# Side-chain swaps in a nanobody against an HPr family phosphocarrier

The target is an HPr family phosphocarrier from Bacillota, and the sequence used may be one domain of the protein. The site spans two helical stretches and the loops beside them, mixing exposed hydrophobic side chains with polar and charged ones.

Target sequence: MIVRELEVLNELGFHSRVACRITRSAGEFQSSVHVKKNGQSFDLKNVTGVMMANAKHGDVVTVEIEGPDEEAAAAAMEKLFAEKFGER

Starting nanobody: QVQLQESGGGLVQAGGSLRLSCAASGSLSSILATGWYRQAPGKQRELVAHSFMGIFSNYADSVKGRFTISRDNAKNTVYLQMNSLKPEDTAVYYCNAETLRPGNTLDEYWGQGTQVTVSS

All structures and outcomes here come from a computer model's assessment of the interface, and none is measured. Numbering runs sequentially along each chain, with no antibody numbering scheme.

At the start, the nanobody's CDR2 covers target M51, M52 and N54 and hydrogen bonds to the target around S16 and K56. CDR3 meets target S16, R17, C20 and V47, while the framework reaches target E11, L12 and H15. Every swap is in the nanobody, and each candidate is compared with the baseline, the best design up to that point.

## CDR2 and the target's methionines

The first candidate is F52G, and predicted affinity rises. The CDR2 phenylalanine lies against target M51 and M52, whereas glycine only grazes M51. Its neighbors take over: binder L32 now meets M51, and binder M53 gains contact with T48 and M51. Removing the ring probably lets them settle onto the helix, which seems to outweigh a lost hydrogen bond from binder N58 to the target L12 backbone. F52G joins the baseline.

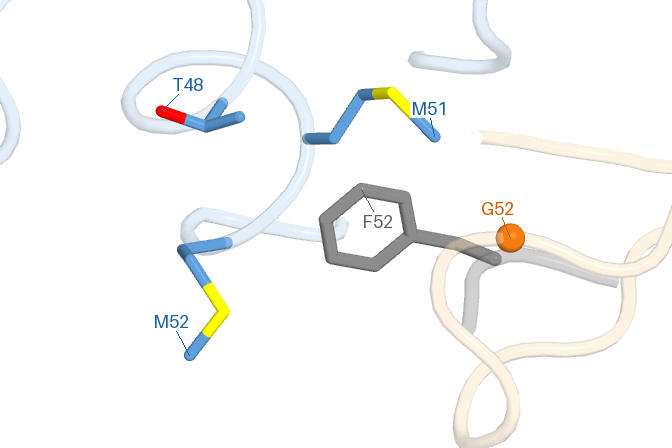
F52G beside target T48, M51 and M52, with the old side chain in gray, the new one in orange and target residues in blue. Throughout, dashed lines are the polar contacts of just the one model drawn; some don't hold up in repeat predictions, and the text doesn't count them.

With M53L, predicted affinity is essentially unchanged. Leucine covers target T48, M51 and M52 just as methionine does, suggesting that either hydrophobic side chain suits this spot. A salt bridge from framework E46 to target R88 disappears at no evident cost. The baseline keeps M53.

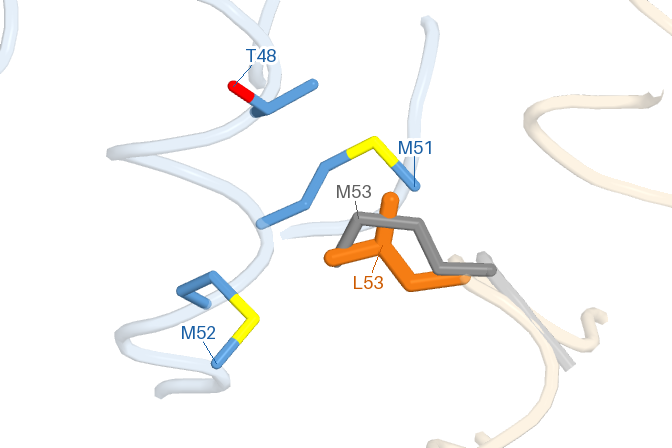
M53L with target T48, M51 and M52.

Combining L32K, F56L and L100F gives a much poorer predicted binder. In CDR1, lysine keeps little of leucine's contact with target M51. The other swaps both extend their reach to M51, with binder L56 still on target M52 and N54, and binder F100 still on target V47. A charge beside the hydrophobic patch is a plausible culprit, as is crowding by the new ring, but the effects cannot be separated. None is carried forward.

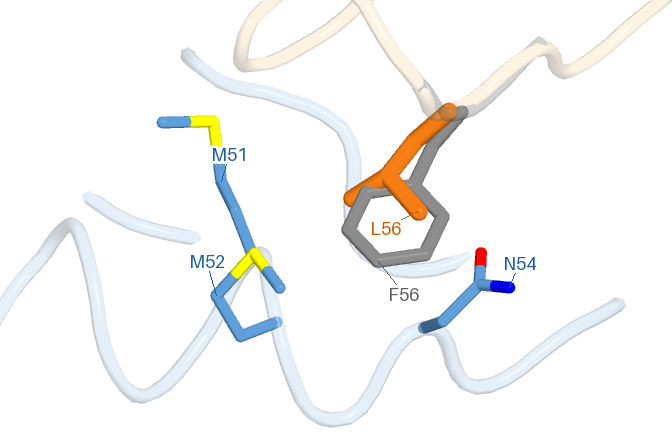
F56L with target M51, M52 and N54.

The candidate with L32K, G52N and L100R also scores far below the baseline. The model cannot place it reliably, so there are no new contacts to interpret. The swaps put charged or polar groups where the baseline faces target M51 and V47, which is likely a poor match for those nonpolar side chains.

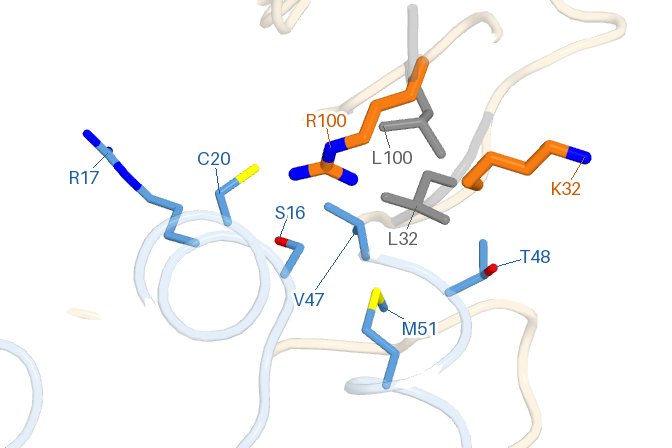
L100R and L32K, laid onto the earlier design's pose, with target S16, R17, C20, V47, T48 and M51.

Predicted affinity falls sharply with L32K, G52L and N58R. Binder L52 rests against target M51, but K32 leaves it and only brushes T48. At binder position 58, arginine bonds to the target L12 backbone, replacing asparagine's packing against L12 and its hydrogen bond to target K56. Binder L47 and H50 also lose their packing with target H15, so the disturbance appears to spread. The baseline stands.

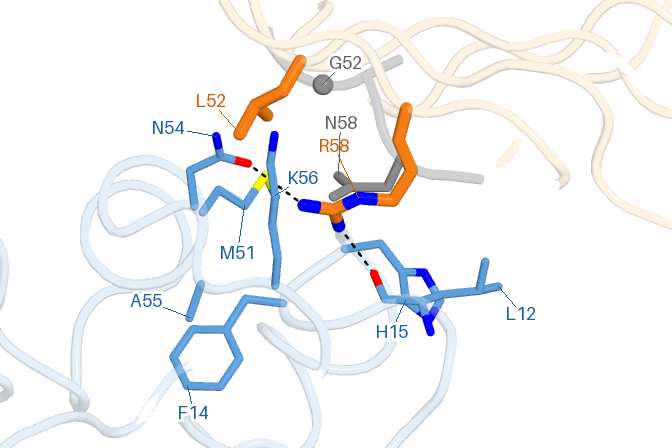
N58R and G52L with target L12, F14, H15, M51, N54, A55 and K56.

With G52F, M53R and F56K, the modelled interface deteriorates badly. The restored phenylalanine covers target M51 and M52 again, and binder L32 loses M51, reversing the earlier rearrangement. Binder R53 gives up both methionines and scarcely reaches target T48, while the new lysine retains target M52 and N54. Binder N58 trades its bond to target K56 for one to the L12 backbone. Both the returning bulk and the added charges may contribute, and the candidate is dropped.

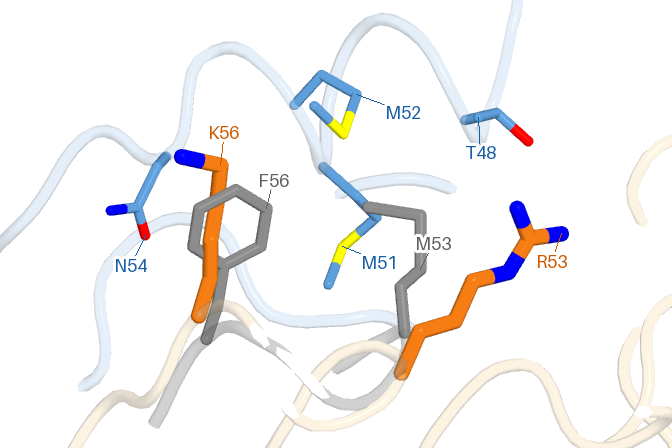
F56K and M53R with target T48, M51, M52 and N54.

## The CDR3 loop and the CDR2 tip

N104S scores about level with the baseline. In CDR3, asparagine touches target T23 and V47 and hydrogen bonds to the backbone of K45 and V47. Serine keeps T23, loses the rest, and bonds to target R24 through its own backbone. The position seems to have more than one workable arrangement, and N104 stays for now.

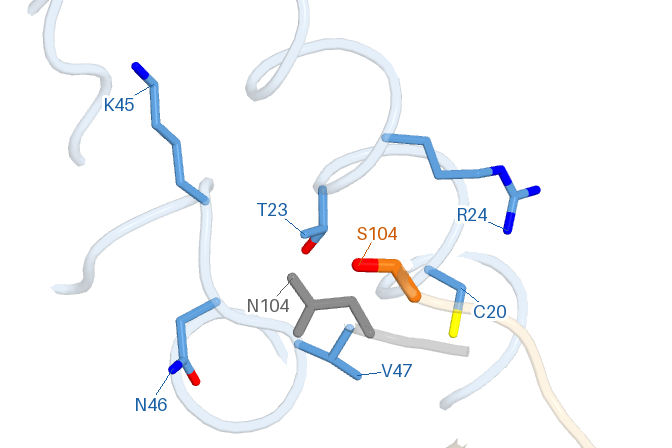
N104S with target C20, T23, R24, K45, N46 and V47.

F56W makes a far poorer predicted binder. Tryptophan leaves target M52, keeps N54, reaches H15 and M51, and hydrogen bonds to the M51 backbone. Meanwhile, binder H50 loses its bond to the target S16 backbone, binder N58 comes off target L12, and the salt bridge from binder E46 to target R88 goes. The larger ring probably makes its new contacts by displacing others, so the baseline keeps phenylalanine.

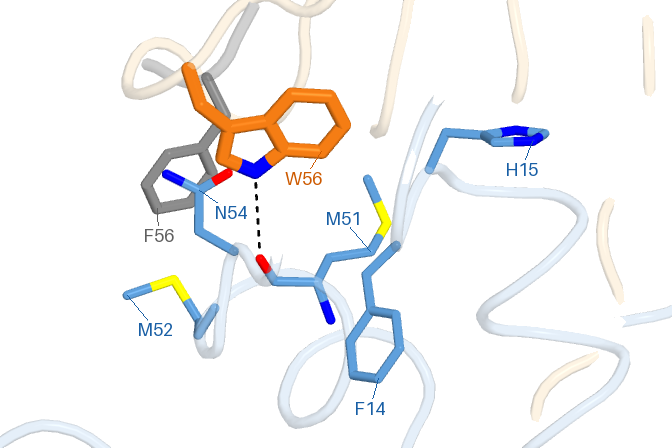
F56W with target F14, H15, M51, M52 and N54.

For M53R, F56G and E108D together, predicted affinity falls. Binder R53 only skims target M51 and M52, and G56 has no lasting contact with the target, although binder I55 picks up M51 and N54. In CDR3, D108 preserves the salt bridge to target R17, and binder E98 forms one too. The thinner hydrophobic cover from CDR2 is the likely cost, and the baseline is unchanged.

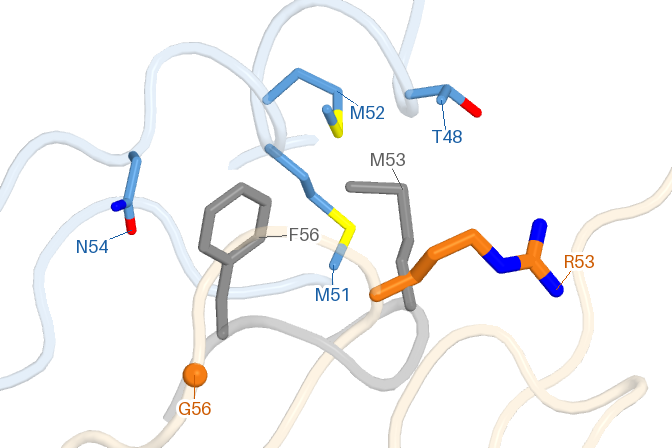
M53R and F56G with target T48, M51, M52 and N54.

The modelled interface improves with F56L, N104D and T105Y. Binder L56 adds target M51 to the M52 and N54 contacts of phenylalanine. D104 gives up asparagine's bonds to the target K45 and V47 backbone but still touches V47, hydrogen bonds to T23, and bonds through its backbone to R24. Y105 lies against target R24, where threonine had no stable contact, and framework D61 gains a hydrogen bond to target H57.

An aromatic ring and a nearby acid are both reasonable partners for arginine, though no single swap can take the credit. All three enter the baseline. F56L was also in an earlier losing combination, which shows how little a group result says about each member.

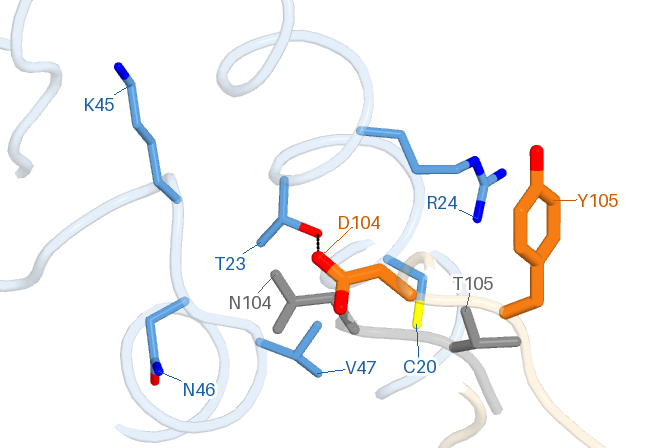
N104D and T105Y with target C20, T23, R24, K45, N46 and V47.

## Contacts along the target's two helices

E108D alone leaves predicted affinity about where it is. The shorter acid keeps the salt bridge to target R17. Binder E98 gains a bridge to the same arginine, while binder E46 loses its bridge to target R88. Either acid appears to serve at position 108, and the baseline retains glutamate.

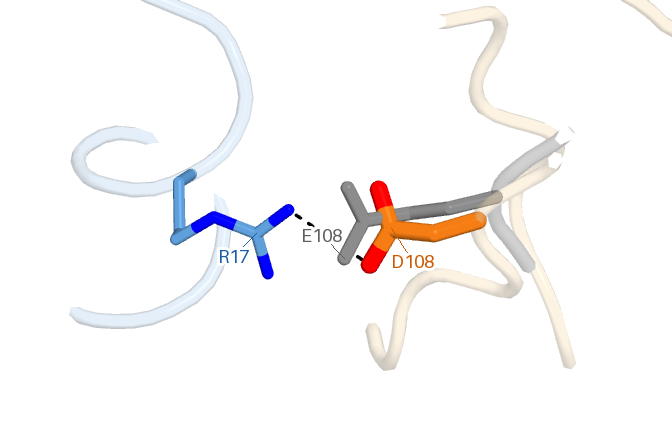
E108D with target R17.

The candidate carrying L32M, G52S and Y59F scores well below the baseline. Binder M32 and S52 both contact target M51, and F59 is as marginal to target E11 and L12 as tyrosine is. Binder H50 loses its bond to the target S16 backbone, and N58 switches from target K56 to the L12 backbone, while binder E98 gains target R17. Even a small side chain at position 52 may shift CDR2, but the other swaps could equally be responsible. None is kept.

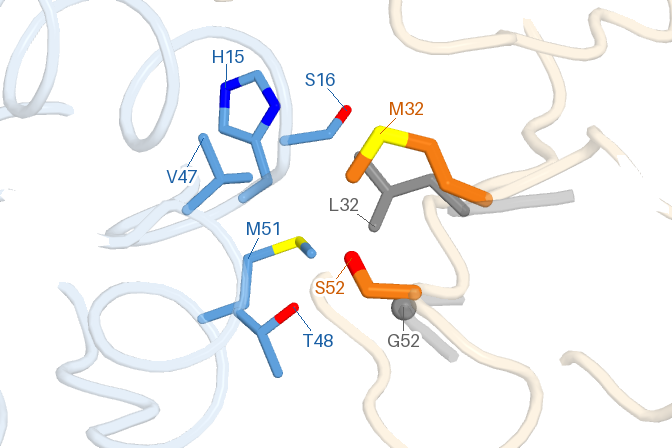
L32M and G52S with target H15, S16, V47, T48 and M51.

D104L, Y105R and L106V bring a steep fall in predicted affinity. Binder L104 touches target T23 and R24 and keeps the backbone bond to R24, but loses the T23 hydrogen bond and V47. R105 finds no stable partner, perhaps repelled by target R24. V106 just reaches target C20, where leucine spans S16, R17 and C20. New contacts from binder L32 and E98 do not appear to make up for this looser CDR3 fit, and the baseline holds.

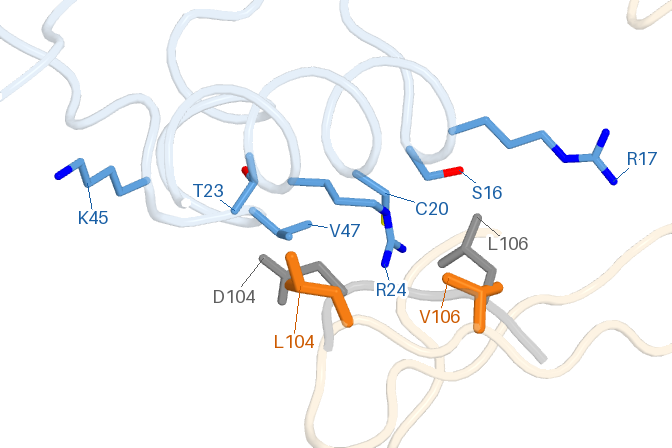
D104L and L106V with target S16, R17, C20, T23, R24, K45 and V47.

With Y59F, L100I and L106T, the design is a much poorer predicted binder and is set aside. No dependable pose emerges, so contacts cannot explain the result. Both CDR3 leucines, one on target V47 and the other across S16, R17 and C20, become side chains that branch close to the backbone, which may spoil their fit.

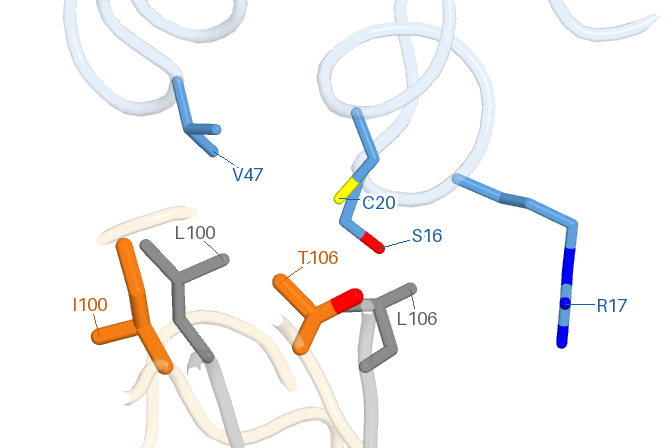
L106T and L100I with target S16, R17, C20 and V47.

The set S57N, L106T and E108S scores far below the baseline as well, again with an uncertain placement. In the baseline, binder S57 bonds to target K56 through its backbone, which asparagine could in principle still do. The other swaps remove the leucine over target C20 and an acid paired with target R17, making them the more obvious suspects.

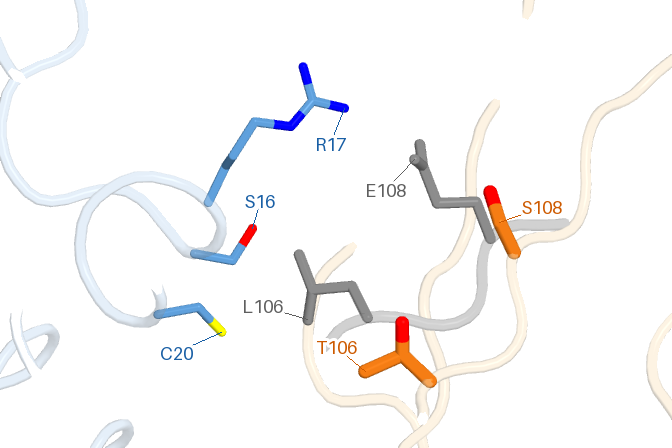
L106T and E108S, laid onto the earlier design's pose, with target S16, R17 and C20.

## Side chains across CDR2 and CDR3

L56G causes a large drop in predicted affinity. Leucine covers target M51, M52 and N54, while glycine retains only a trace of contact with N54. Binder I55 moves onto M51 and N54, but binder M53 loses target T48, M51 and M52 altogether. Position 56 therefore seems to support its neighbor as well as touching the target. Together with F56W, this suggests a preference for intermediate bulk, and L56 stays.

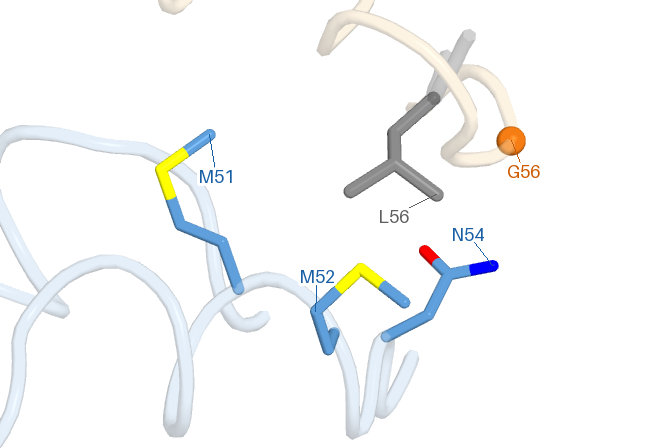
L56G with target M51, M52 and N54.

With S57A, R101V and E108D, predicted affinity rises. Binder A57 keeps the backbone hydrogen bond to target K56, and neither arginine nor valine at 101 makes a persistent target contact. D108 holds target R17, joined by binder E98. Because E108D alone gives that same pairing without a gain, the contacts do not explain the improvement. Removing a positive charge near an arginine-bearing surface might help, as might a change in loop shape. All three swaps join the baseline.

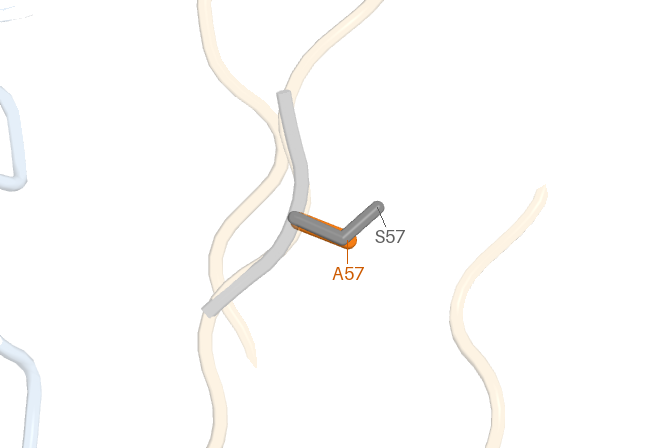
S57A, with no target residue close enough to be drawn.

The modelled interface deteriorates markedly with L100T. Threonine loses leucine's contact with target V47, and binder D104 loses its hydrogen bonds to target T23 and R24. The leucine probably both covers V47 and positions the rest of the loop, a job for which threonine looks too short and polar. L100 is retained.

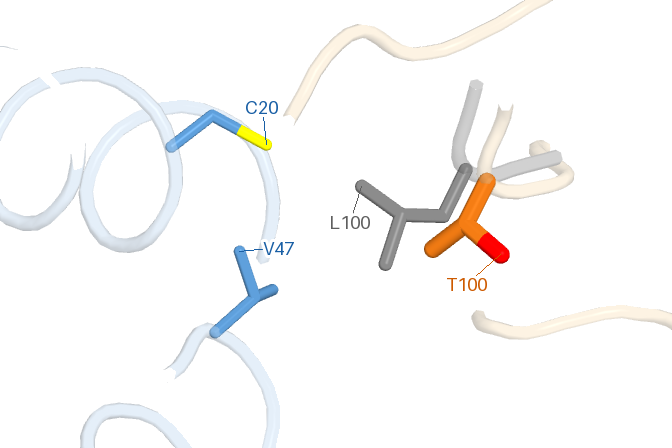
L100T with target C20 and V47.

L106Q gives a far poorer predicted binder, and the model finds no trustworthy way to dock it. Glutamine is similar in size to the leucine lying across target S16, R17 and C20, but ends in a polar amide. Along with the valine and threonine candidates, this suggests that the spot needs both reach and hydrophobicity. The baseline keeps L106.

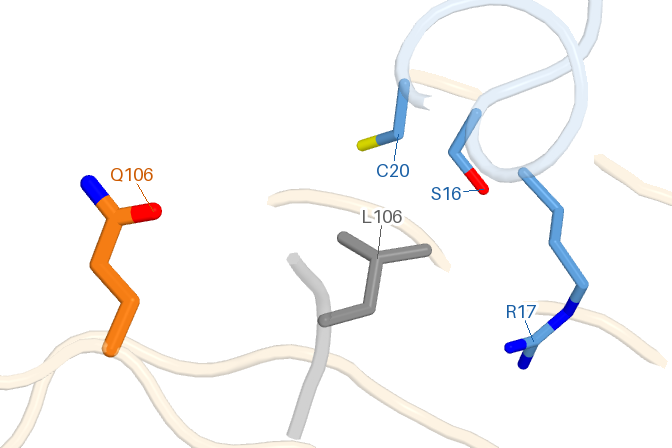
L106Q, laid onto the earlier design's pose, with target S16, R17 and C20.

## The whole interface

The best design overall carries F52G, F56L, S57A, R101V, N104D, T105Y and E108D. Its predicted affinity is far above that of the starting nanobody, and its interface is modelled with confidence.

Final nanobody: QVQLQESGGGLVQAGGSLRLSCAASGSLSSILATGWYRQAPGKQRELVAHSGMGILANYADSVKGRFTISRDNAKNTVYLQMNSLKPEDTAVYYCNAETLVPGDYLDDYWGQGTQVTVSS

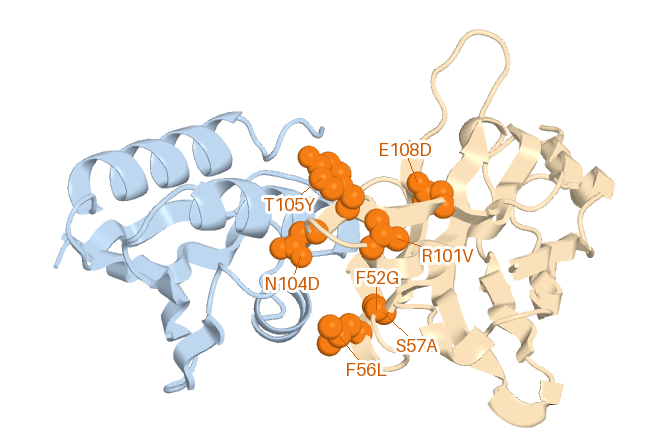
The whole final complex, with the target in pale blue, the binder in pale orange and side chains that differ from the start as orange spheres.

The predictions favor hydrophobic cover for target T48, M51 and M52, supplied by binder L32, M53, I55 and L56. Glycine at binder position 52 appears to make room for this group. Methionine or leucine works at 53, and leucine or phenylalanine at 56, where glycine and tryptophan both fare badly. Every candidate with a positive charge at 32, 53 or 56 loses ground, though always alongside other swaps.

In CDR3, the predictions favor leucine at 100 against target V47 and leucine at 106 across target S16, R17 and C20. A single polar swap at either is very costly. Around them, the favored design offers acids at 98 and 108 to target R17, with aspartate and glutamate about equal at 108. It also has a small polar residue at 104 and tyrosine at 105 near target T23 and R24.

Binder H50 at target H15 and S16, and binder N58 at target L12 and K56, look worth preserving, since several poorer candidates disturb them. Above all, the predictions argue against making the CDR3 leucines polar, stripping or oversizing position 56, and adding contacts that displace a neighbor's.